# Tuning a nanobody against the sensory transduction protein regX3

A site that mixes greasy helical surface with basic side chains and open loops poses an awkward problem. A binder has to cover the hydrophobic part while finding partners for the charges and backbone groups around it, since those give up contact with water when the complex forms. The site here belongs to the sensory transduction protein regX3 from Oscillospiraceae, and the sequence may represent just one domain.

Target: MALPPREYELLLCLMRNKGQVLRREQLLDKVWGIDFEGGDRAVDGRIKVLRAALGPAGKQIRTVFKVGYKLEEGAHG

Starting nanobody: DVQLVESGGGLVQPGGSLRLSCAASESISSVELSAWYRQGPGEQRELVAVIADDDNTMYADSVKGRFTISRDNAKNMVYLLMSNLRPEDTAVYYCNRDLRPPWGQGTQVTVSS

Structure prediction before any mutation:
């Protein structure tokens, strides 16, 4: 399954910052751009879509309550 | 534009190992995400592993701990090391650049007792 552009950029951002919590505002700025007029809840909807597109692997994208999201450190293969 | 050629598949017994290779016709140093997908008979193509340009990785839960994705920018290669293979890993495996088309022909992996 190909990842749509917005979800692609979101995943790339999370992977480049794996293990670090990214605030919703940071994700908005990086993925939507600093001039985006919508609220930070736009991030929540895209995370939901991204998790679905990744299937079971999507669970590795963790919600950090009241802060934002992070990609958990995974087990080494 | 870019051509991807998968190789390294084959017939292997359960518990066995294989290393898949993906050769790219252009440099992969500018590729942000490299990935492996697989498609079993009558199934949809599913994501198996992803590696970012800083070598951070992500794996499907079904393969975590058994498969390792890696890359070698100098050789323009992406690899998938598969160990402890199971029959449910039987599929055509595709490498992918930046999680979008086009797709190559893939390489068949068959795990059978």
């Amino acid at each position: 399954m190909a990842l749509p552009p917005r979800e692609y950029e979101l995943l790339l951002c999370l992977m480049r910052n794996k293990g670090q919590v990214l605030r919703r505002e940071q994700l908005l700025d990086k993925v939507w751009g600093i001039d985006f007029e919508g609220g930070d809840r736009a991030v929540d909807g895209r995370i939901k879509v991204l998790r679905a597109a990744l299937g079971p692997a999507g669970k590795q994208i963790r919600t950090v309550f009241k802060v934002g999201y992070k990609l958990e450190e995974g087990a080494h293969g | 534009d870019v051509q991807l050629v998968e190789s390294g598949g084959g017939l292997v017994q359960p518990g066995g190992s294989l290393r898949l290779s993906c050769a790219a016709s252009e440099s992969i140093s500018s590729v942000e995400l490299s990935a492996w997908y697989r498609q079993g008979p009558g199934e949809q193509r599913e994501l198996v592993a992803v590696i970012a340009d800083d070598d951070n990785t992500m794996y499907a839960d079904s393969v975590k701990g058994r498969f390792t994705i890696s890359r070698d920018n100098a050789k323009n290669m992406v690899y998938l090391l598969m160990s402890n293979l199971r029959p449910e890993d039987t599929a055509v495996y595709y490498c992918n650049r930046d999680l979008r088309p086009p797709w190559g022909q893939g390489t068949q992996v068959t795990v059978s007792s």

Numbering runs sequentially along each chain rather than following an antibody scheme. The structures and binding effects below all came from structure prediction, so they are informed guesses and not measurements.

In the starting model, the binder's CDR1 lay against the target's helical Y8, L11, L12 and R16. CDR2 covered the target's M15 and reached R16, K18 and Q60, while CDR3 met Y8 and the N-terminal loop around L3.

## Candidate 1: I51M

The predicted effect of I51M on binding, judged against the starting design, was an improvement. This CDR2 position only grazed the target's M15, with either isoleucine or the more flexible methionine. Elsewhere, the binder's D61 gained a hydrogen bond to the target's Q60, and its M58 left the target's L11. The benefit may have been indirect, as the local contacts did not explain it. I51M was carried forward.

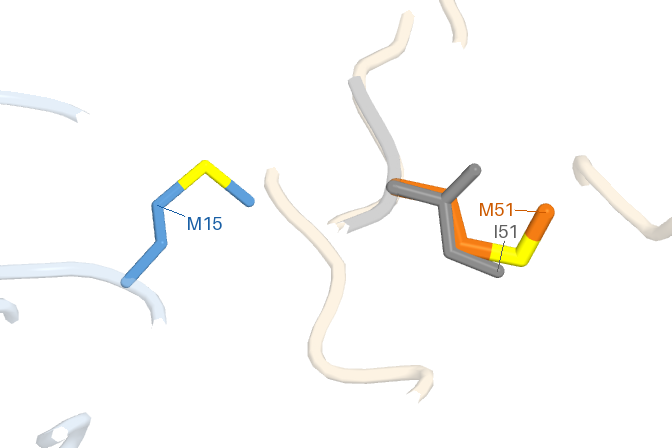
Close-up of I51M and the target's M15, with the old side chain gray, the new one orange and target residues blue. Throughout, dashed lines are the polar contacts of just the one model drawn; the text follows the consensus of the predictions, so the two can differ.

## Candidate 2: T57R and R100D

The T57R/R100D variant was predicted to lose affinity relative to the best design so far. CDR2 position 57 kept its hydrogen bond to the target's K18, which used the binder's backbone. In CDR3, R100 had brushed the target's A2 and Y8, while aspartate brushed only A2. The binder's D61 also lost its bond to the target's Q60. Arginine near K18 may have been electrostatically unwelcome, but neither swap was isolated, and both were dropped.

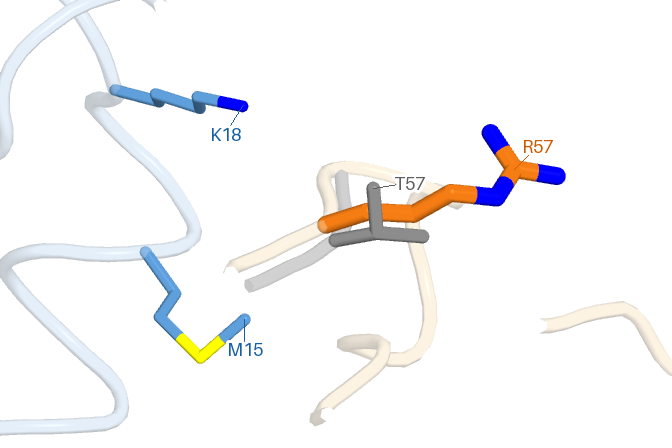
Close-up of T57R with the target's M15 and K18.

## Candidate 3: D54N and D98Y

The D54N/D98Y variant was a far better predicted binder than the best design so far. In CDR2, D54 had rested against the target's R16, and asparagine now hydrogen bonded to that residue's backbone. An amide can donate to a carbonyl, which a carboxylate cannot, so this may have helped.

In CDR3, D98 had packed against and hydrogen bonded to the target's Y8, whereas tyrosine only skimmed L3 and Y8. The binder's D61 lost its bond to the target's Q60 too. Removing an acid from a fairly greasy surface could have paid for those losses, though the credit cannot be divided. Both swaps were kept.

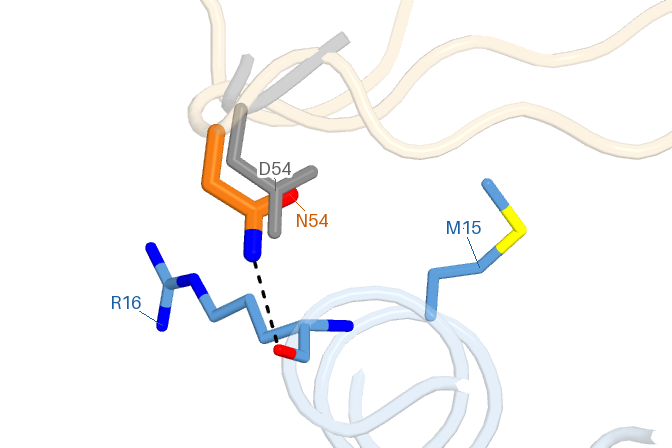
Close-up of D54N with the target's M15 and R16.

## Candidate 4: E32D and A52N

Relative to the best design so far, E32D with A52N seemed to strongly disfavor complex formation in the model. Shortening the CDR1 acid preserved packing on the target's L12 and the salt bridge to R16, but lost the hydrogen bond to Y8. Moving clear of the target's like-charged E9 evidently did not compensate.

CDR2 position 52 still touched the target's M15, now with a larger, polar group, and the binder's N54 lost its bond to the target's R16 backbone. Shorter reach or crowding could have been responsible. Neither swap was kept.

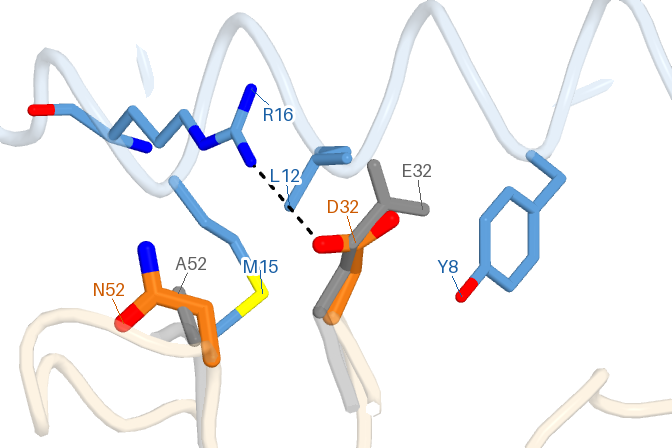
Close-up of E32D and A52N with the target's Y8, L12, M15 and R16.

## Candidate 5: S29D

The predicted grip of the S29D variant neither tightened nor loosened appreciably. Neither serine nor aspartate at this CDR1 position made steady contact with the target, so the added charge probably had little to act on. The design kept serine.

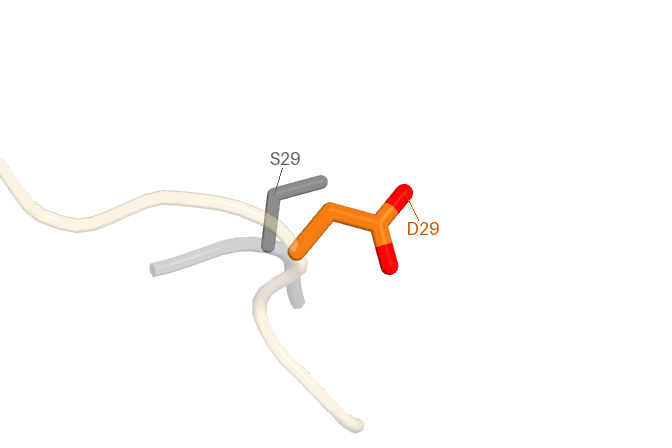
Close-up of S29D, with no target residue near enough to draw.

## Candidate 6: L33I and N56F

The computed effect of L33I with N56F was a large reduction in binding. In CDR1, isoleucine covered the target's Y8, L11 and L12 as leucine had. In CDR2, phenylalanine gave up asparagine's hydrogen bond to the target's M15 backbone and spread across M15, K18, L71 and E73.

The binder's neighboring contacts shifted: N54 switched from the backbone of the target's R16 to that of M15, T57 lost its bond to the target's K18, and L47 replaced M58 against the target's L54. Broader packing apparently could not replace the polar network, although L33I may have contributed. Both were dropped.

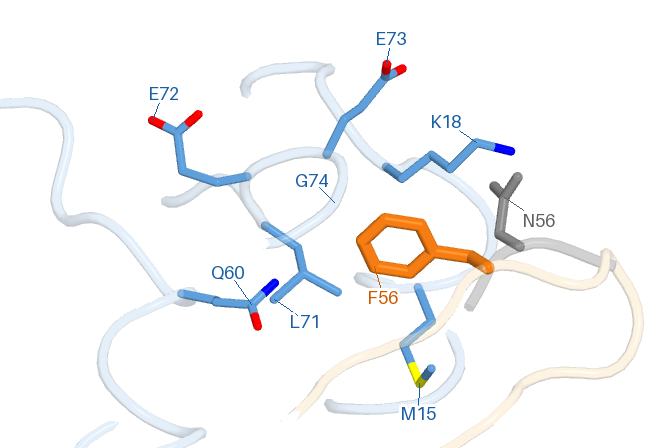
Close-up of N56F with target residues including M15, K18, L71 and E73.

## Candidate 7: D53V and L99S

The D53V/L99S variant was expected to lose a great deal of affinity. D53 in CDR2 had formed a salt bridge with the target's R16, and L99 in CDR3 had packed on the target's L3 with a backbone-to-backbone hydrogen bond. The variant could not be placed reliably, so its contacts are unknown. Valine cannot form a salt bridge and serine offers little hydrophobic surface, so either could have hurt. Neither was retained.

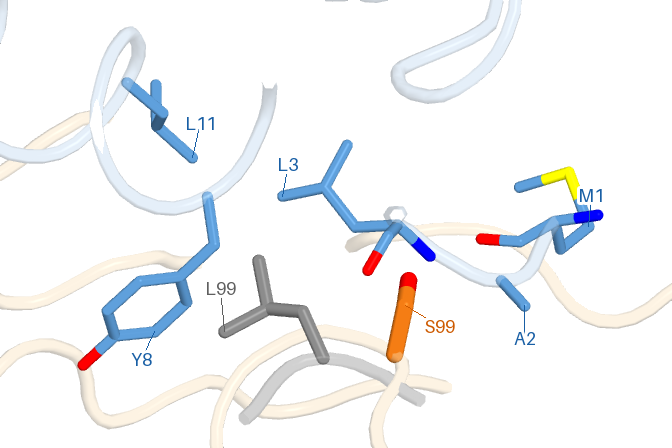
Close-up of L99S, laid onto the earlier design's pose, with target residues including A2, L3 and Y8.

## Candidate 8: D55E

The D55E variant was modelled as a much worse binder than the best design so far. D55 in CDR2 had no stable contact, and glutamate just reached the target's K18. The larger change was in CDR1, where the binder's E32 lost its interactions with the target's Y8, L12 and R16. That loss may account for the result, though it is unclear why this swap would cause it. The design stayed as it was.

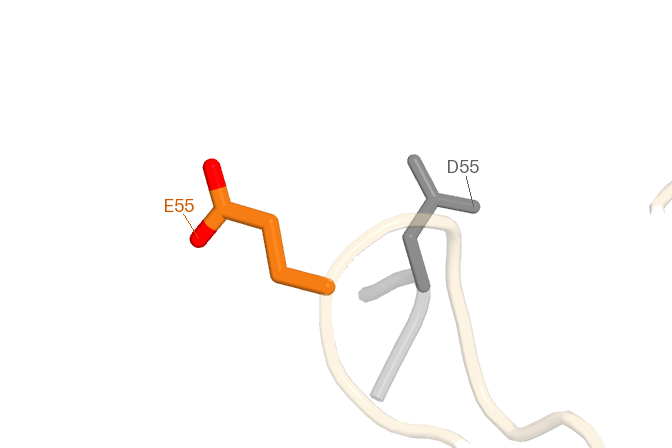
Close-up of D55E, with no target residue near enough to draw.

## Candidate 9: N54E and P101F

In the prediction, N54E with P101F strongly disfavored complex formation. Glutamate in CDR2 lost asparagine's bond to the target's R16 backbone, and phenylalanine in CDR3 lost proline's packing on the target's A2. Neither found a steady partner. The binder's E32 and D53 also lost their salt bridges to the target's R16. This fit a preference for a neutral donor at binder position 54, without proving it. Both swaps were dropped.

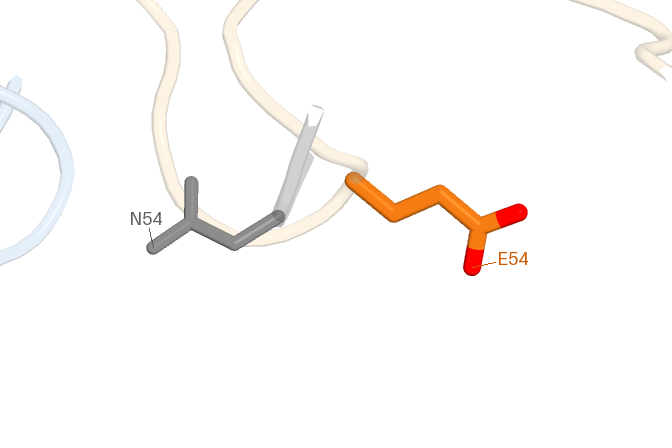
Close-up of N54E, with the old binder laid onto the new pose and no target residue near enough to draw.

## Candidate 10: D53A

The modelled grip of the D53A variant loosened greatly. Alanine removed the CDR2 salt bridge to the target's R16 and made no lasting contact of its own. The binder's E32 also lost its bond to the target's Y8, and new packing between the binder's L33 and the target's M15 did not make up for it. This single swap, like the earlier pair containing D53V, suggested that the carboxylate was an anchor. D53 stayed.

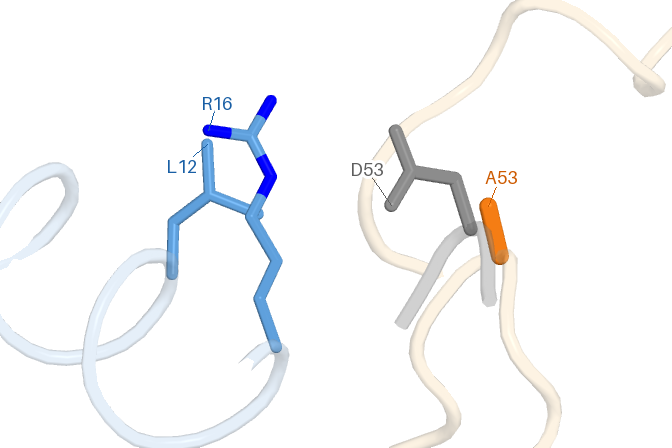
Close-up of D53A with the target's L12 and R16.

## Candidate 11: Y59I and R100L

The predicted effect of Y59I with R100L was a reduction in binding. CDR2 position 59 kept its backbone hydrogen bond to the target's Q60, and the binder's D61 regained a bond there. In CDR3, arginine had packed on the target's A2, while leucine moved onto L3. The binder's L99 then lost its backbone pairing with that L3, a plausible cost of the rearrangement. Neither swap was kept.

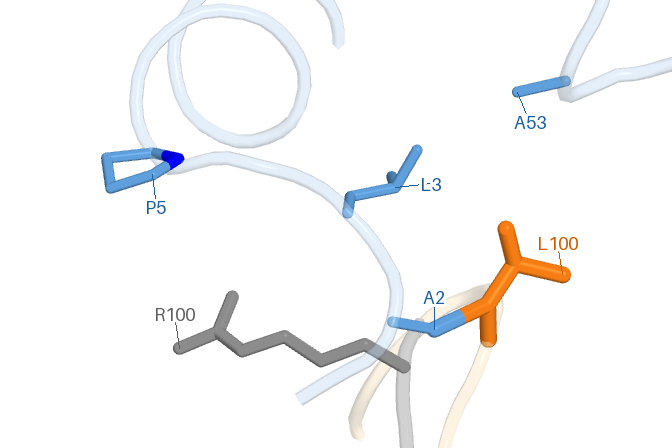
Close-up of R100L with the target's A2, L3, P5 and A53.

## Candidate 12: N56D

The N56D variant was predicted to lose affinity. Aspartate still packed against the target's K18, but formed no salt bridge and lost the hydrogen bond to the M15 backbone. Because the two side chains are nearly the same shape, this pointed to the amide's ability to donate a hydrogen bond, which phenylalanine had also lacked. N56 stayed.

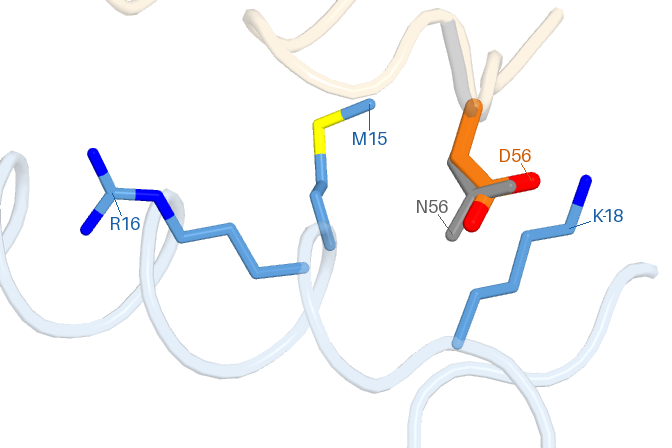
Close-up of N56D with the target's M15, R16 and K18.

## Candidate 13: L33F and Y59L

By prediction, the L33F/Y59L variant was about as good a binder as the best design so far. Phenylalanine in CDR1 kept leucine's contacts with the target's Y8, L11 and L12 and added M15. Leucine at CDR2 position 59 preserved the backbone bond to the target's Q60, which the binder's D61 also engaged. Both positions seemed tolerant, unless opposing effects cancelled. The pair was not adopted.

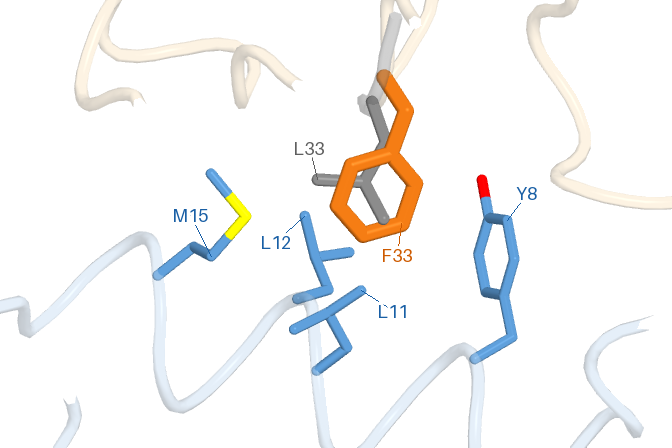
Close-up of L33F with the target's Y8, L11, L12 and M15.

## Candidate 14: V31I and D55E

Relative to the best design so far, V31I with D55E seemed to favor the modelled complex. Neither CDR1 position 31 nor CDR2 position 55 held steady contact before or after, but the binder's L33 gained packing on the target's M15.

D55E alone had fared much worse on the same background, so V31I made the difference in that setting. The larger side chain may have steadied CDR1, keeping the binder's E32 engaged, although the contacts did not establish this and V31I was not tried alone. Both swaps were carried forward.

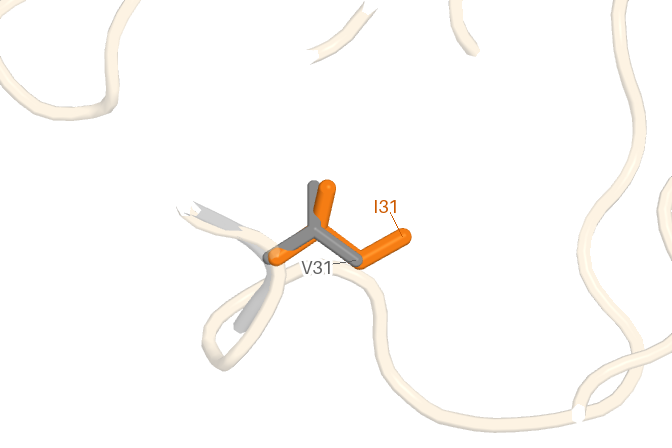
Close-up of V31I, with no target residue near enough to draw.

## Candidate 15: P101F

The computed grip of the P101F variant loosened. Proline had lightly touched the target's A2, while phenylalanine found no steady contact. The binder's R100 also left the target's A2, and its L33 left the target's M15. Proline restricts the backbone and may have helped shape CDR3, consistent with the earlier pair containing this swap. It was retained.

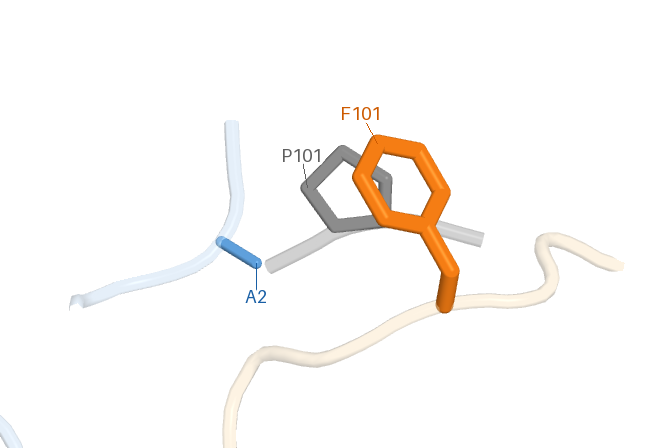
Close-up of P101F with the target's A2.

## Candidate 16: E32D and Y98N

The predicted effect of E32D with Y98N was a large reduction in binding. This time D32 kept glutamate's contacts with the target's Y8, L12 and R16. N98 still packed on the target's Y8 and added a hydrogen bond to it. The binder's L33 and R100 lost their packing on the target's M15 and A2, respectively, but the contacts hardly explained so large a drop. Both swaps were rejected.

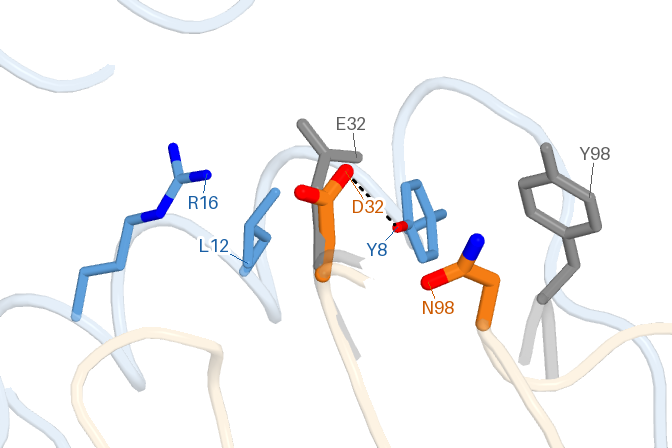
Close-up of E32D and Y98N with the target's Y8, L12 and R16.

## The resulting design

The best design overall was candidate 14, carrying V31I, I51M, D54N, D55E and D98Y. It was predicted to bind far better than the start, with a confidently modelled interface.

Final nanobody: DVQLVESGGGLVQPGGSLRLSCAASESISSIELSAWYRQGPGEQRELVAVMADNENTMYADSVKGRFTISRDNAKNMVYLLMSNLRPEDTAVYYCNRYLRPPWGQGTQVTVSS

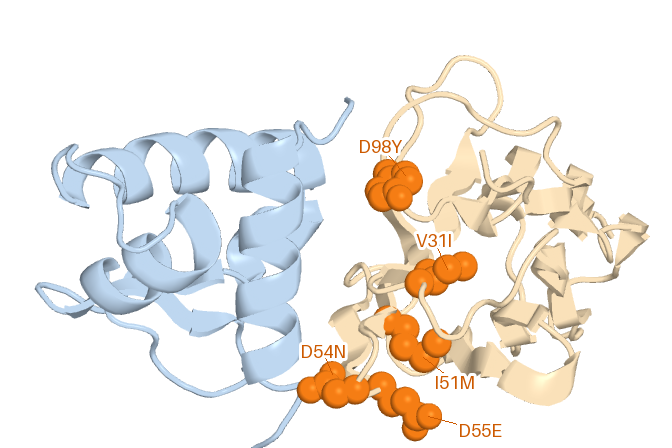
The final complex, with the target pale blue, the binder pale orange and side chains that differ from the start as orange spheres.

## What this target wants from a binder

The predictions favored hydrophobic cover for the target's Y8, L11, L12 and M15, supplied by leucine or perhaps phenylalanine at binder position 33, with V50, A52 and M58 also covering M15. Beside that patch, they favored acids at binder positions 32 and 53 to pair with the target's R16. Removing D53 was costly, and both variants that shortened E32 fared badly, though each carried another swap.

The target's backbone at R16 and M15 seemed to want neutral amides at binder positions 54 and 56. The predictions argued against acids there, despite the nearby positive charges, and against a bulky ring at 56. Binder positions 57 and 59 bonded through their backbones, so their side chains offered no clear route to gains.

In CDR3, the predictions favored keeping L99 paired with the target's L3, along with R100 and P101. Designs with Y98 did better than those with a small hydrogen-bonding residue there, although that swap was never isolated. Finally, they favored M51 and the I31/E55 combination, but not E55 alone, so residues with little direct contact still deserve attention.